Redesigning a nanobody against DndE

The target is the DNA sulfur modification protein DndE from Methanobrevibacter, possibly a single domain of it.

Target sequence: MAEGRRIYFDDEDEEKYNKLKTVKIFEKNKTNIDLFSLALIIGLKSGIRTPLGDSARGRVRESTINSSITKYLMMAIAVEEQGINVLANEDDYFKISEEYAKTGIGLLESKYVSEGSNLLDSMEMELVEFYDNKKIDQEE

Starting nanobody, numbered sequentially along the chain: EVQLVESGGGLVQAGGSLRLSCAASGSLSSFRSTGWYRQAPGKQRVVVASINRKGITYYSNSVKGRFTISRDNAKNTVYLQMNSLKPEDTAVYYCWLSQPGGSGYWGQGTQVTVSS

Folding the sequences together gives this model.
């Protein structure tokens, strides 16, 4: 069975992905690839890359990655960080993005899951406004 | 090649404090991010805290508010101040430096034991 490069994340983060899928503001973005893509951008904005731990496993298959824009997003981020030659090493541009997403999924969970039910409700309204404004005011 | 040397681990009573240090043999400013993982007995290694070159931090929920990560670029050292320690904080603590291209550097680990 031929398997392409998968997107990896740790066992500890699988729970975060699953919890975030239950947050109302993500009802349109319930797949691991969608949440990975959001976490990637949040992590990139933070400027923090966190290496994956010993429990990292492939969680998103190549066919899902190739049917989305996420692979091109990962390539663009890696090029911005290391220059065009990084594209010659697929594993490198995946790892850069996986590390940004490691940070980003933690930031999303911390802000929108773990800070209490009342705070969560308030933050859900803030996040909905942020992402609605980003889609309307798109200038990426 | 960069080597990382952790220090500051030990045995401490619940509610106590420890400060871990991680000295790097190279310049910390060459790396975008650095931080700490920990591994409790029989468990997988999990993230504790991260800090980037600009001092922006991330903390896992289990340590947020109790632990503080910092870096001293002049001494090429990363610190983890651990306050209000609990028995569940017992673990081997590993520092790490991330590299652009993937693989980073990891320390050998320092044991922290919190007795009740």
């Amino acid at each position: 069975m031929a398997e392409g490069r998968r997107i990896y994340f740790d066992d500890e983060d699988e729970e975060k992905y699953n919890k975030l899928k239950t947050v109302k503001i993500f009802e349109k973005n319930k797949t691991n690839i969608d949440l990975f893509s959001l976490a990637l951008i949040i992590g990139l904005k933070s400027g923090i890359r966190t290496p994956l731990g010993d429990s990292a496993r492939g969680r998103v298959r190549e066919s899902t990655i190739n049917s989305s824009i996420t692979k091109y997003l990962m390539m663009a981020i890696a090029v911005e960080e290391q220059g065009i030659n990084v594209l010659a090493n697929e594993d490198d541009y995946f790892k850069i993005s996986e590390e940004y997403a490691k940070t980003g999924i933690g930031l999303l969970e911390s802000k929108y899951v773990s800070e209490g039910s009342n705070l969560l409700d308030s933050m859900e309204m803030e996040l909905v406004e942020f992402y609605d404004n980003k889609k309307i005011d798109q200038e990426e | 090649e960069v080597q990382l040397v952790e220090s500051g681990g030990g045995l401490v009573q619940a509610g106590g404090s420890l400060r871990l240090s991680c000295a790097a043999s190279g310049s910390l400013s060459s790396f975008r991010s650095t931080g700490w993982y920990r591994q409790a007995p029989g468990k997988q290694r999990v993230v504790v805290a991260s800090i980037n070159r600009k001092g922006i931090t991330y903390y896992s929920n289990s340590v947020k508010g109790r632990f503080t990560i910092s870096r001293d670029n002049a001494k090429n050292t990363v610190y983890l101040q651990m306050n209000s320690l609990k028995p569940e904080d017992t673990a081997v603590y590993y520092c790490w430096l991330s590299q652009p291209g993937g693989s980073g550097y990891w320390g050998q680990g320092t044991q922290v034991t919190v007795s009740s």

Nothing here has been measured: all structures and binding outcomes are computed predictions.

The first round makes Y58W in CDR2, and predicted affinity falls sharply. The binder's Tyr58 lies against Gly106 and Leu107 in a target helix, whereas the tryptophan variant cannot be placed reliably. A glycine lets a flat ring approach a helix closely, and the broader indole may not fit there.

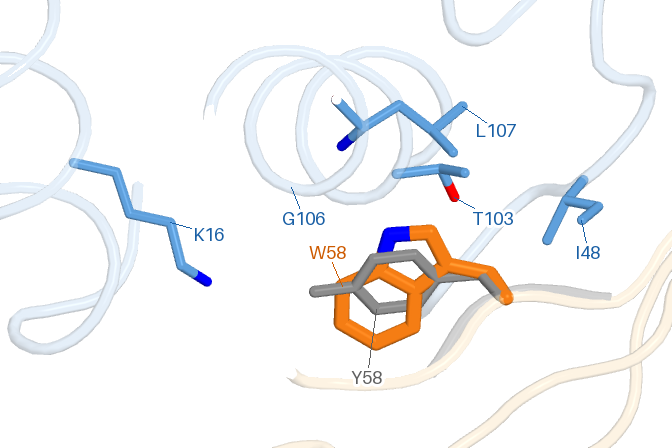
Y58W overlaid on the parent's pose near target Gly106 and Leu107, with the old side chain gray, the new one orange and target residues blue. Only one of the repeated predictions is pictured each time, with dashes for its possible hydrogen bonds; the text goes by what most predictions agree on, which may be fewer bonds.

The N52D variant, also in CDR2, is predicted to bind far worse. The binder's Asn52 hydrogen-bonds to the backbone of target Ser46 and rests against Ile48; with aspartate, no dependable complex emerges. The shapes are similar, so the likely problem is trading a hydrogen-bond donor for a negative charge beside a backbone carbonyl.

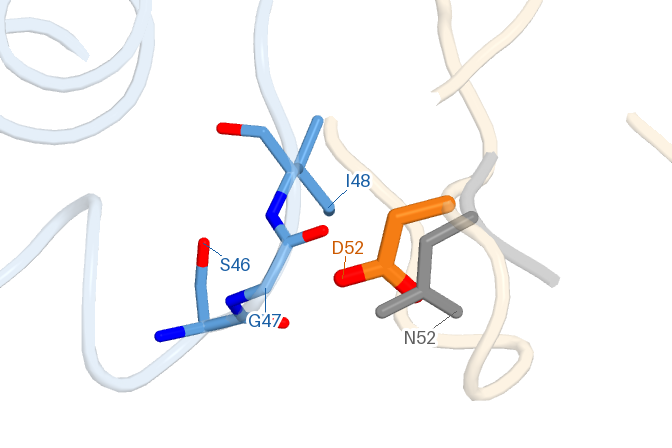
N52D overlaid on the parent's pose, with target Ser46, Gly47 and Ile48.

Round three alters the binder by S33D/N52R, and its modelled grip loosens greatly. Ser33 in CDR1 touches target Ile48 and hydrogen-bonds to the Arg49 backbone, so both changes disturb residues that hold the same target loop. Arginine can donate hydrogen bonds but may be too long to replace Asn52. The binding mode becomes uncertain, and the two effects cannot be separated.

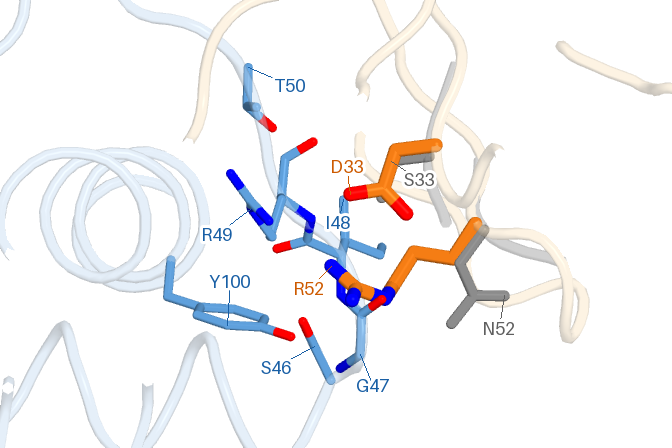
S33D/N52R overlaid on the parent's pose, with target Ser46 through Thr50.

The Y58S variant loses much of its predicted affinity and has no reliable placement. Serine keeps a hydroxyl but removes the ring that covers target Gly106 and Leu107. Together with the tryptophan result, this suggests that the site needs something close to tyrosine's size and shape.

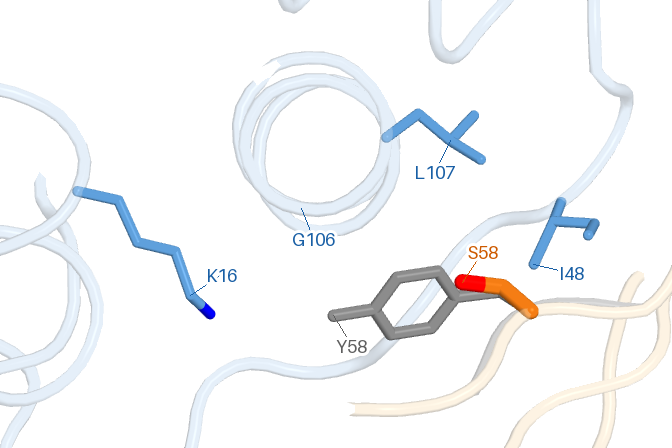
Y58S overlaid on the parent's pose, near target Gly106 and Leu107.

For I56L/S103W, computed affinity is badly compromised. In the parent, Ile56 in CDR2 only grazes target Ser46 and Ile48, and Ser103 in CDR3 grazes Lys95. Such light contacts do not explain why the complex becomes uncertain, though tryptophan's bulk is one possible cause.

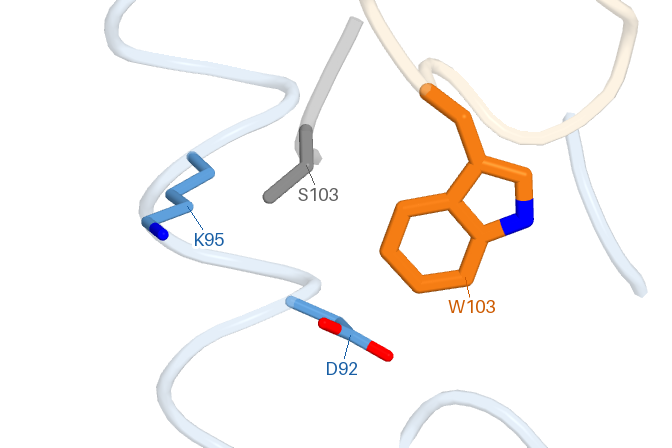
S103W overlaid on the parent's pose, with target Asp92 and Lys95.

With S50Y/S98F in place, the binder is predicted to fall far short of the parent. Ser50 in CDR2 hydrogen-bonds to target Thr50, while Ser98 in CDR3 sits just within reach of target Arg49 and Glu99. No trustworthy arrangement is found for the variant. Either new ring could crowd the target loop.

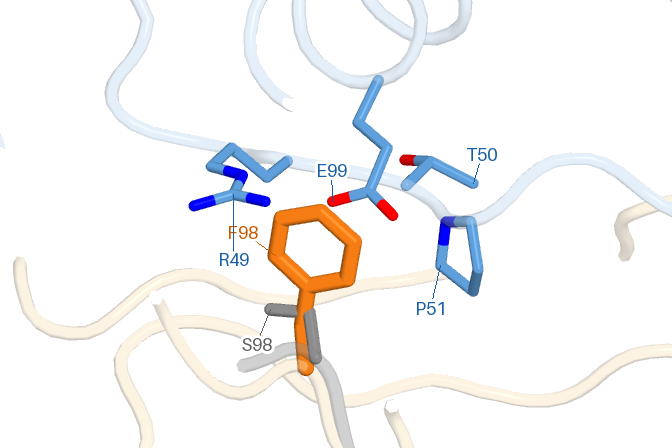
S98F overlaid on the parent's pose, with target Arg49, Thr50, Pro51 and Glu99.

Predicted affinity after W96S/G101S, both in CDR3, is much reduced. The binder's Trp96 spreads across target Arg49, Thr50 and Pro51, while Gly101 brushes Arg49, Gln82 and Asp92. The variant has no well-defined docking. Losing the broad indole surface is a plausible cause, but this pair cannot establish it.

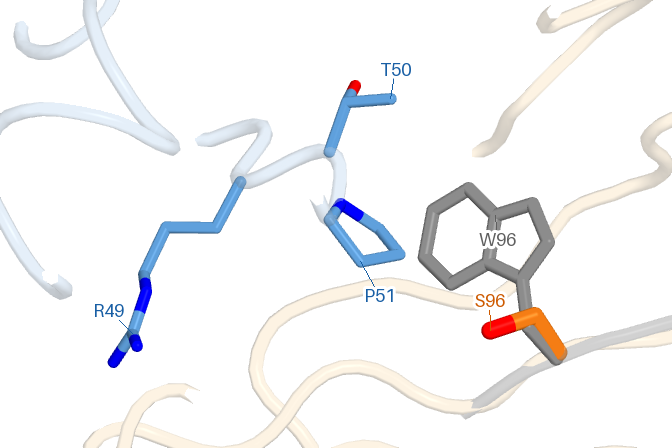
W96S overlaid on the parent's pose, with target Arg49, Thr50 and Pro51.

The R32Q/G102P variant is predicted to bind better and becomes the parent. In CDR1, Arg32 gives up its salt bridge with target Glu81, and the glutamine finds no lasting partner. In CDR3, Gly102 only skims target Arg49 and Glu99, whereas the proline settles against Asp92, and the binder's Gly101 gains a backbone hydrogen bond to Arg49. Proline may steady the loop in a useful shape, though neither change is tested alone. The salt bridge, at least, appears dispensable.

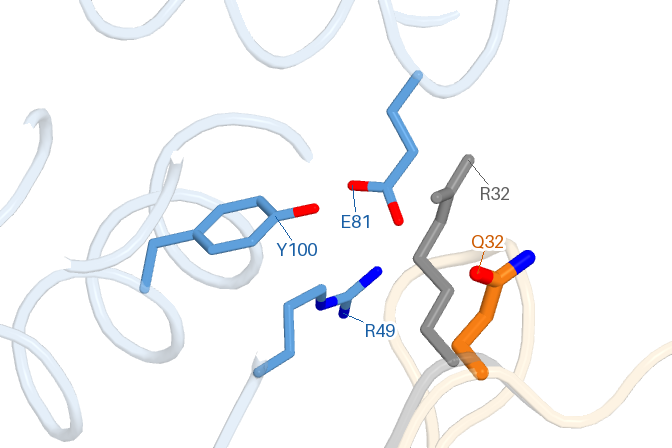
R32Q, with target Arg49, Glu81 and Tyr100.

Round nine introduces S33D alone, and the modelled grip is greatly loosened. The binder's Ser33 hydrogen-bonds to the backbone of target Arg49; with aspartate the complex is again uncertain. This change is therefore damaging by itself, probably because a larger, charged group cannot replace a small hydroxyl so close to the main chain.

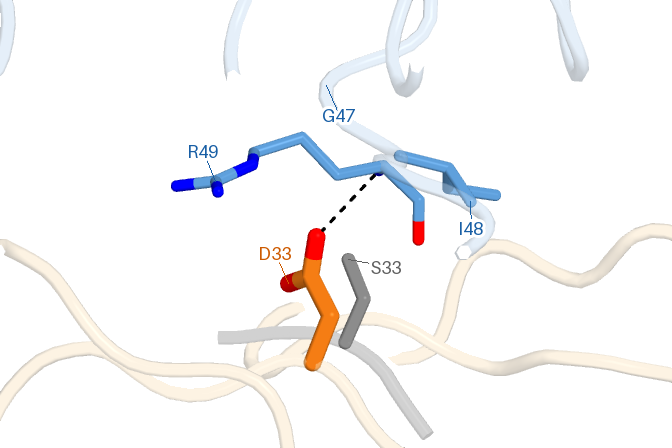
S33D, with target Gly47, Ile48 and Arg49.

The W96S variant of this parent suffers a large loss of predicted affinity and cannot be positioned with confidence. With binder Gly101 untouched, the loss belongs to position 96. Serine presumably leaves a gap where the indole covers target Arg49, Thr50 and Pro51.

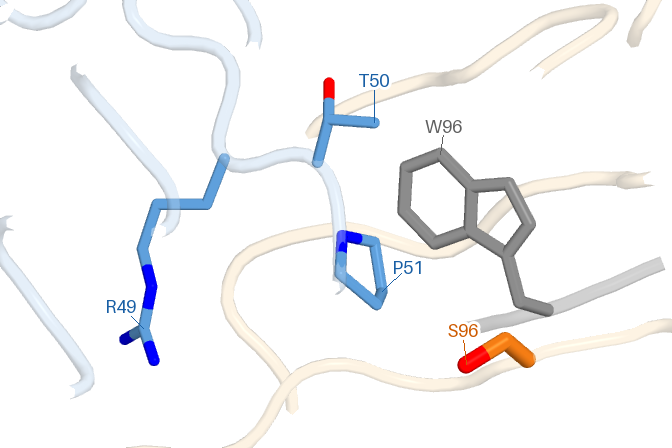
W96S, with target Arg49, Thr50 and Pro51.

For Q99E in CDR3, computed affinity improves, and the change is carried forward. The binder's Gln99 has only a glancing contact with target Arg49 in the parent, while the glutamate hydrogen-bonds to it through its own backbone. Elsewhere, binder Gln32 bonds to the Arg49 backbone, Ser33 leans against Arg49, and Asn52 bonds to the Gly47 backbone. No new salt bridge appears, so the benefit seems indirect, perhaps a better seating of the binder's loops.

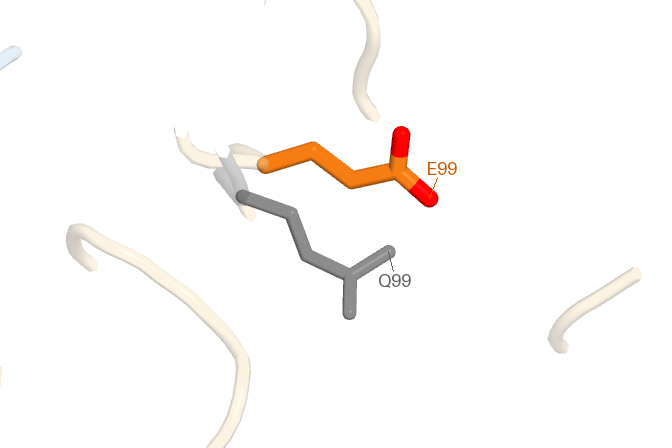
Q99E, with no target residue close enough to be drawn.

With G101L/P102N in CDR3, the binder is predicted to underperform the parent. Leu101 reaches target Gln82 and Asp92 but lacks the glycine's backbone bond to Arg49. Asn102 keeps none of the proline's contact with target Asp92 and Lys95, and binder Ser33 no longer leans on Arg49. The Gly-Pro pair may support a turn that the replacements hold less well.

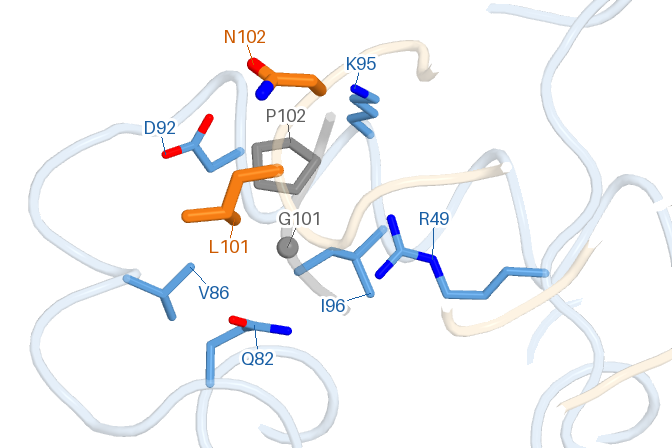
G101L/P102N, with target Arg49, Gln82, Asp92 and Lys95.

Predicted affinity after S50I/I56V drops steeply. The binder's Ile50 touches target Ile48 but cannot make the serine's hydrogen bond to Thr50, while Val56 stays as peripheral as the isoleucine. Binder Gln32 and Tyr37 also lose their bonds to the backbone of target Arg49 and Gly53, respectively, and Ser33 loses its packing against Arg49. Both variants that enlarge Ser50 fare badly, suggesting a need for a small polar residue, though each carries a second change.

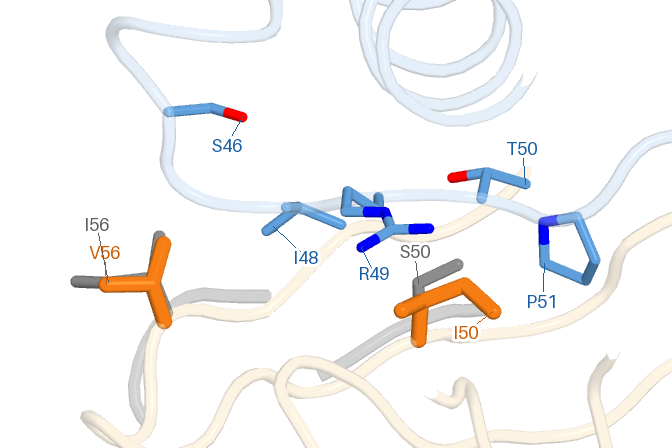
S50I/I56V, with target Ser46, Ile48 and Thr50.

The I56K/P100R variant is predicted to bind better and takes over as parent. Lys56 makes fuller contact with target Ile48 than the isoleucine does, plausibly through its long aliphatic stem. In CDR3, Pro100's backbone bonds to target Arg49 and Gln82 give way to a bond from Arg100 to the Glu81 backbone. Binder Gln32 gains a hydrogen bond to target Tyr100, while framework Arg45 loses a salt bridge with target Asp54. Either change, or both, could account for the gain.

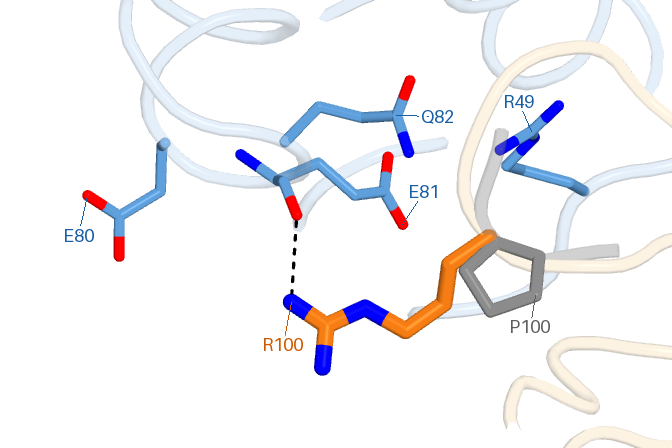
P100R, with target Arg49, Glu80, Glu81 and Gln82.

Round fifteen alters CDR3 by G104D, leaving the modelled grip about as it was, and the parent stays. The glycine has no persistent partner, whereas the aspartate touches target Pro51 and forms a salt bridge with Lys95, but also approaches the target's negatively charged Glu99. Binder Arg45 meets target Asp54 and Arg100 adds backbone bonds to Arg49 and Gln82, while Asn61 loses its bond to target Ser114. Gains and costs may simply cancel.

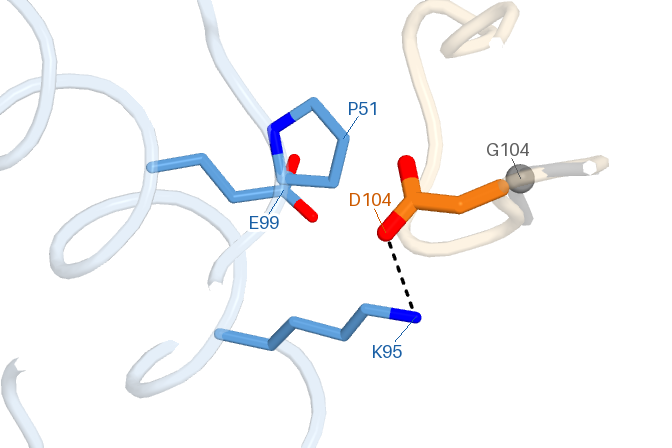
G104D, with target Pro51, Lys95 and Glu99.

The S30N/S98A variant roughly keeps its predicted affinity and is not adopted. Position 30 in CDR1 stays clear of the target with either residue, and binder Ala98, like the serine, only brushes target Arg49 and Glu99. Neither hydroxyl seems to matter much.

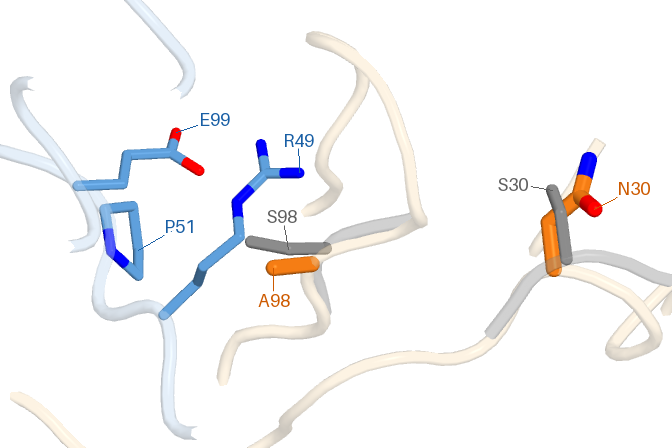
S30N/S98A, with target Arg49, Pro51 and Glu99.

The best design overall carries R32Q/I56K/Q99E/P100R/G102P. It has a confidently modelled interface and is predicted to bind far better than the starting nanobody.

Final sequence: EVQLVESGGGLVQAGGSLRLSCAASGSLSSFQSTGWYRQAPGKQRVVVASINRKGKTYYSNSVKGRFTISRDNAKNTVYLQMNSLKPEDTAVYYCWLSERGPSGYWGQGTQVTVSS

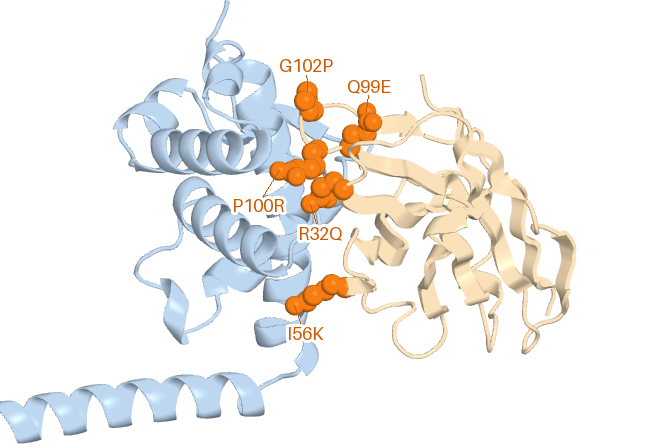
The final complex, with the target pale blue, the binder pale orange and side chains that differ from the start as orange spheres.

The predictions favor a binder that embraces the target stretch from Ser46 to Gly53, largely through hydrogen bonds to its backbone. That calls for neutral polar side chains at binder positions 32, 33, 50 and 52, with the two serines kept small. Trp96 supplies a broad aromatic face against target Thr50 and Pro51, helped by framework Tyr37 and Trp106, and Tyr58 covers target Gly106 and Leu107. Framework Val46 and Val47 meet target Glu12, though they are never varied.

At the edges, the predictions favor Glu99 followed by Arg100, Gly101 and Pro102 in CDR3, and Lys56 in CDR2; of these, only the glutamate is tested alone. They argue against aspartate at binder position 33 or 52, shrinking Trp96, making Tyr58 larger or much smaller, and probably bulk at position 50. A new salt bridge offers no assured gain here, particularly when a like charge sits beside it.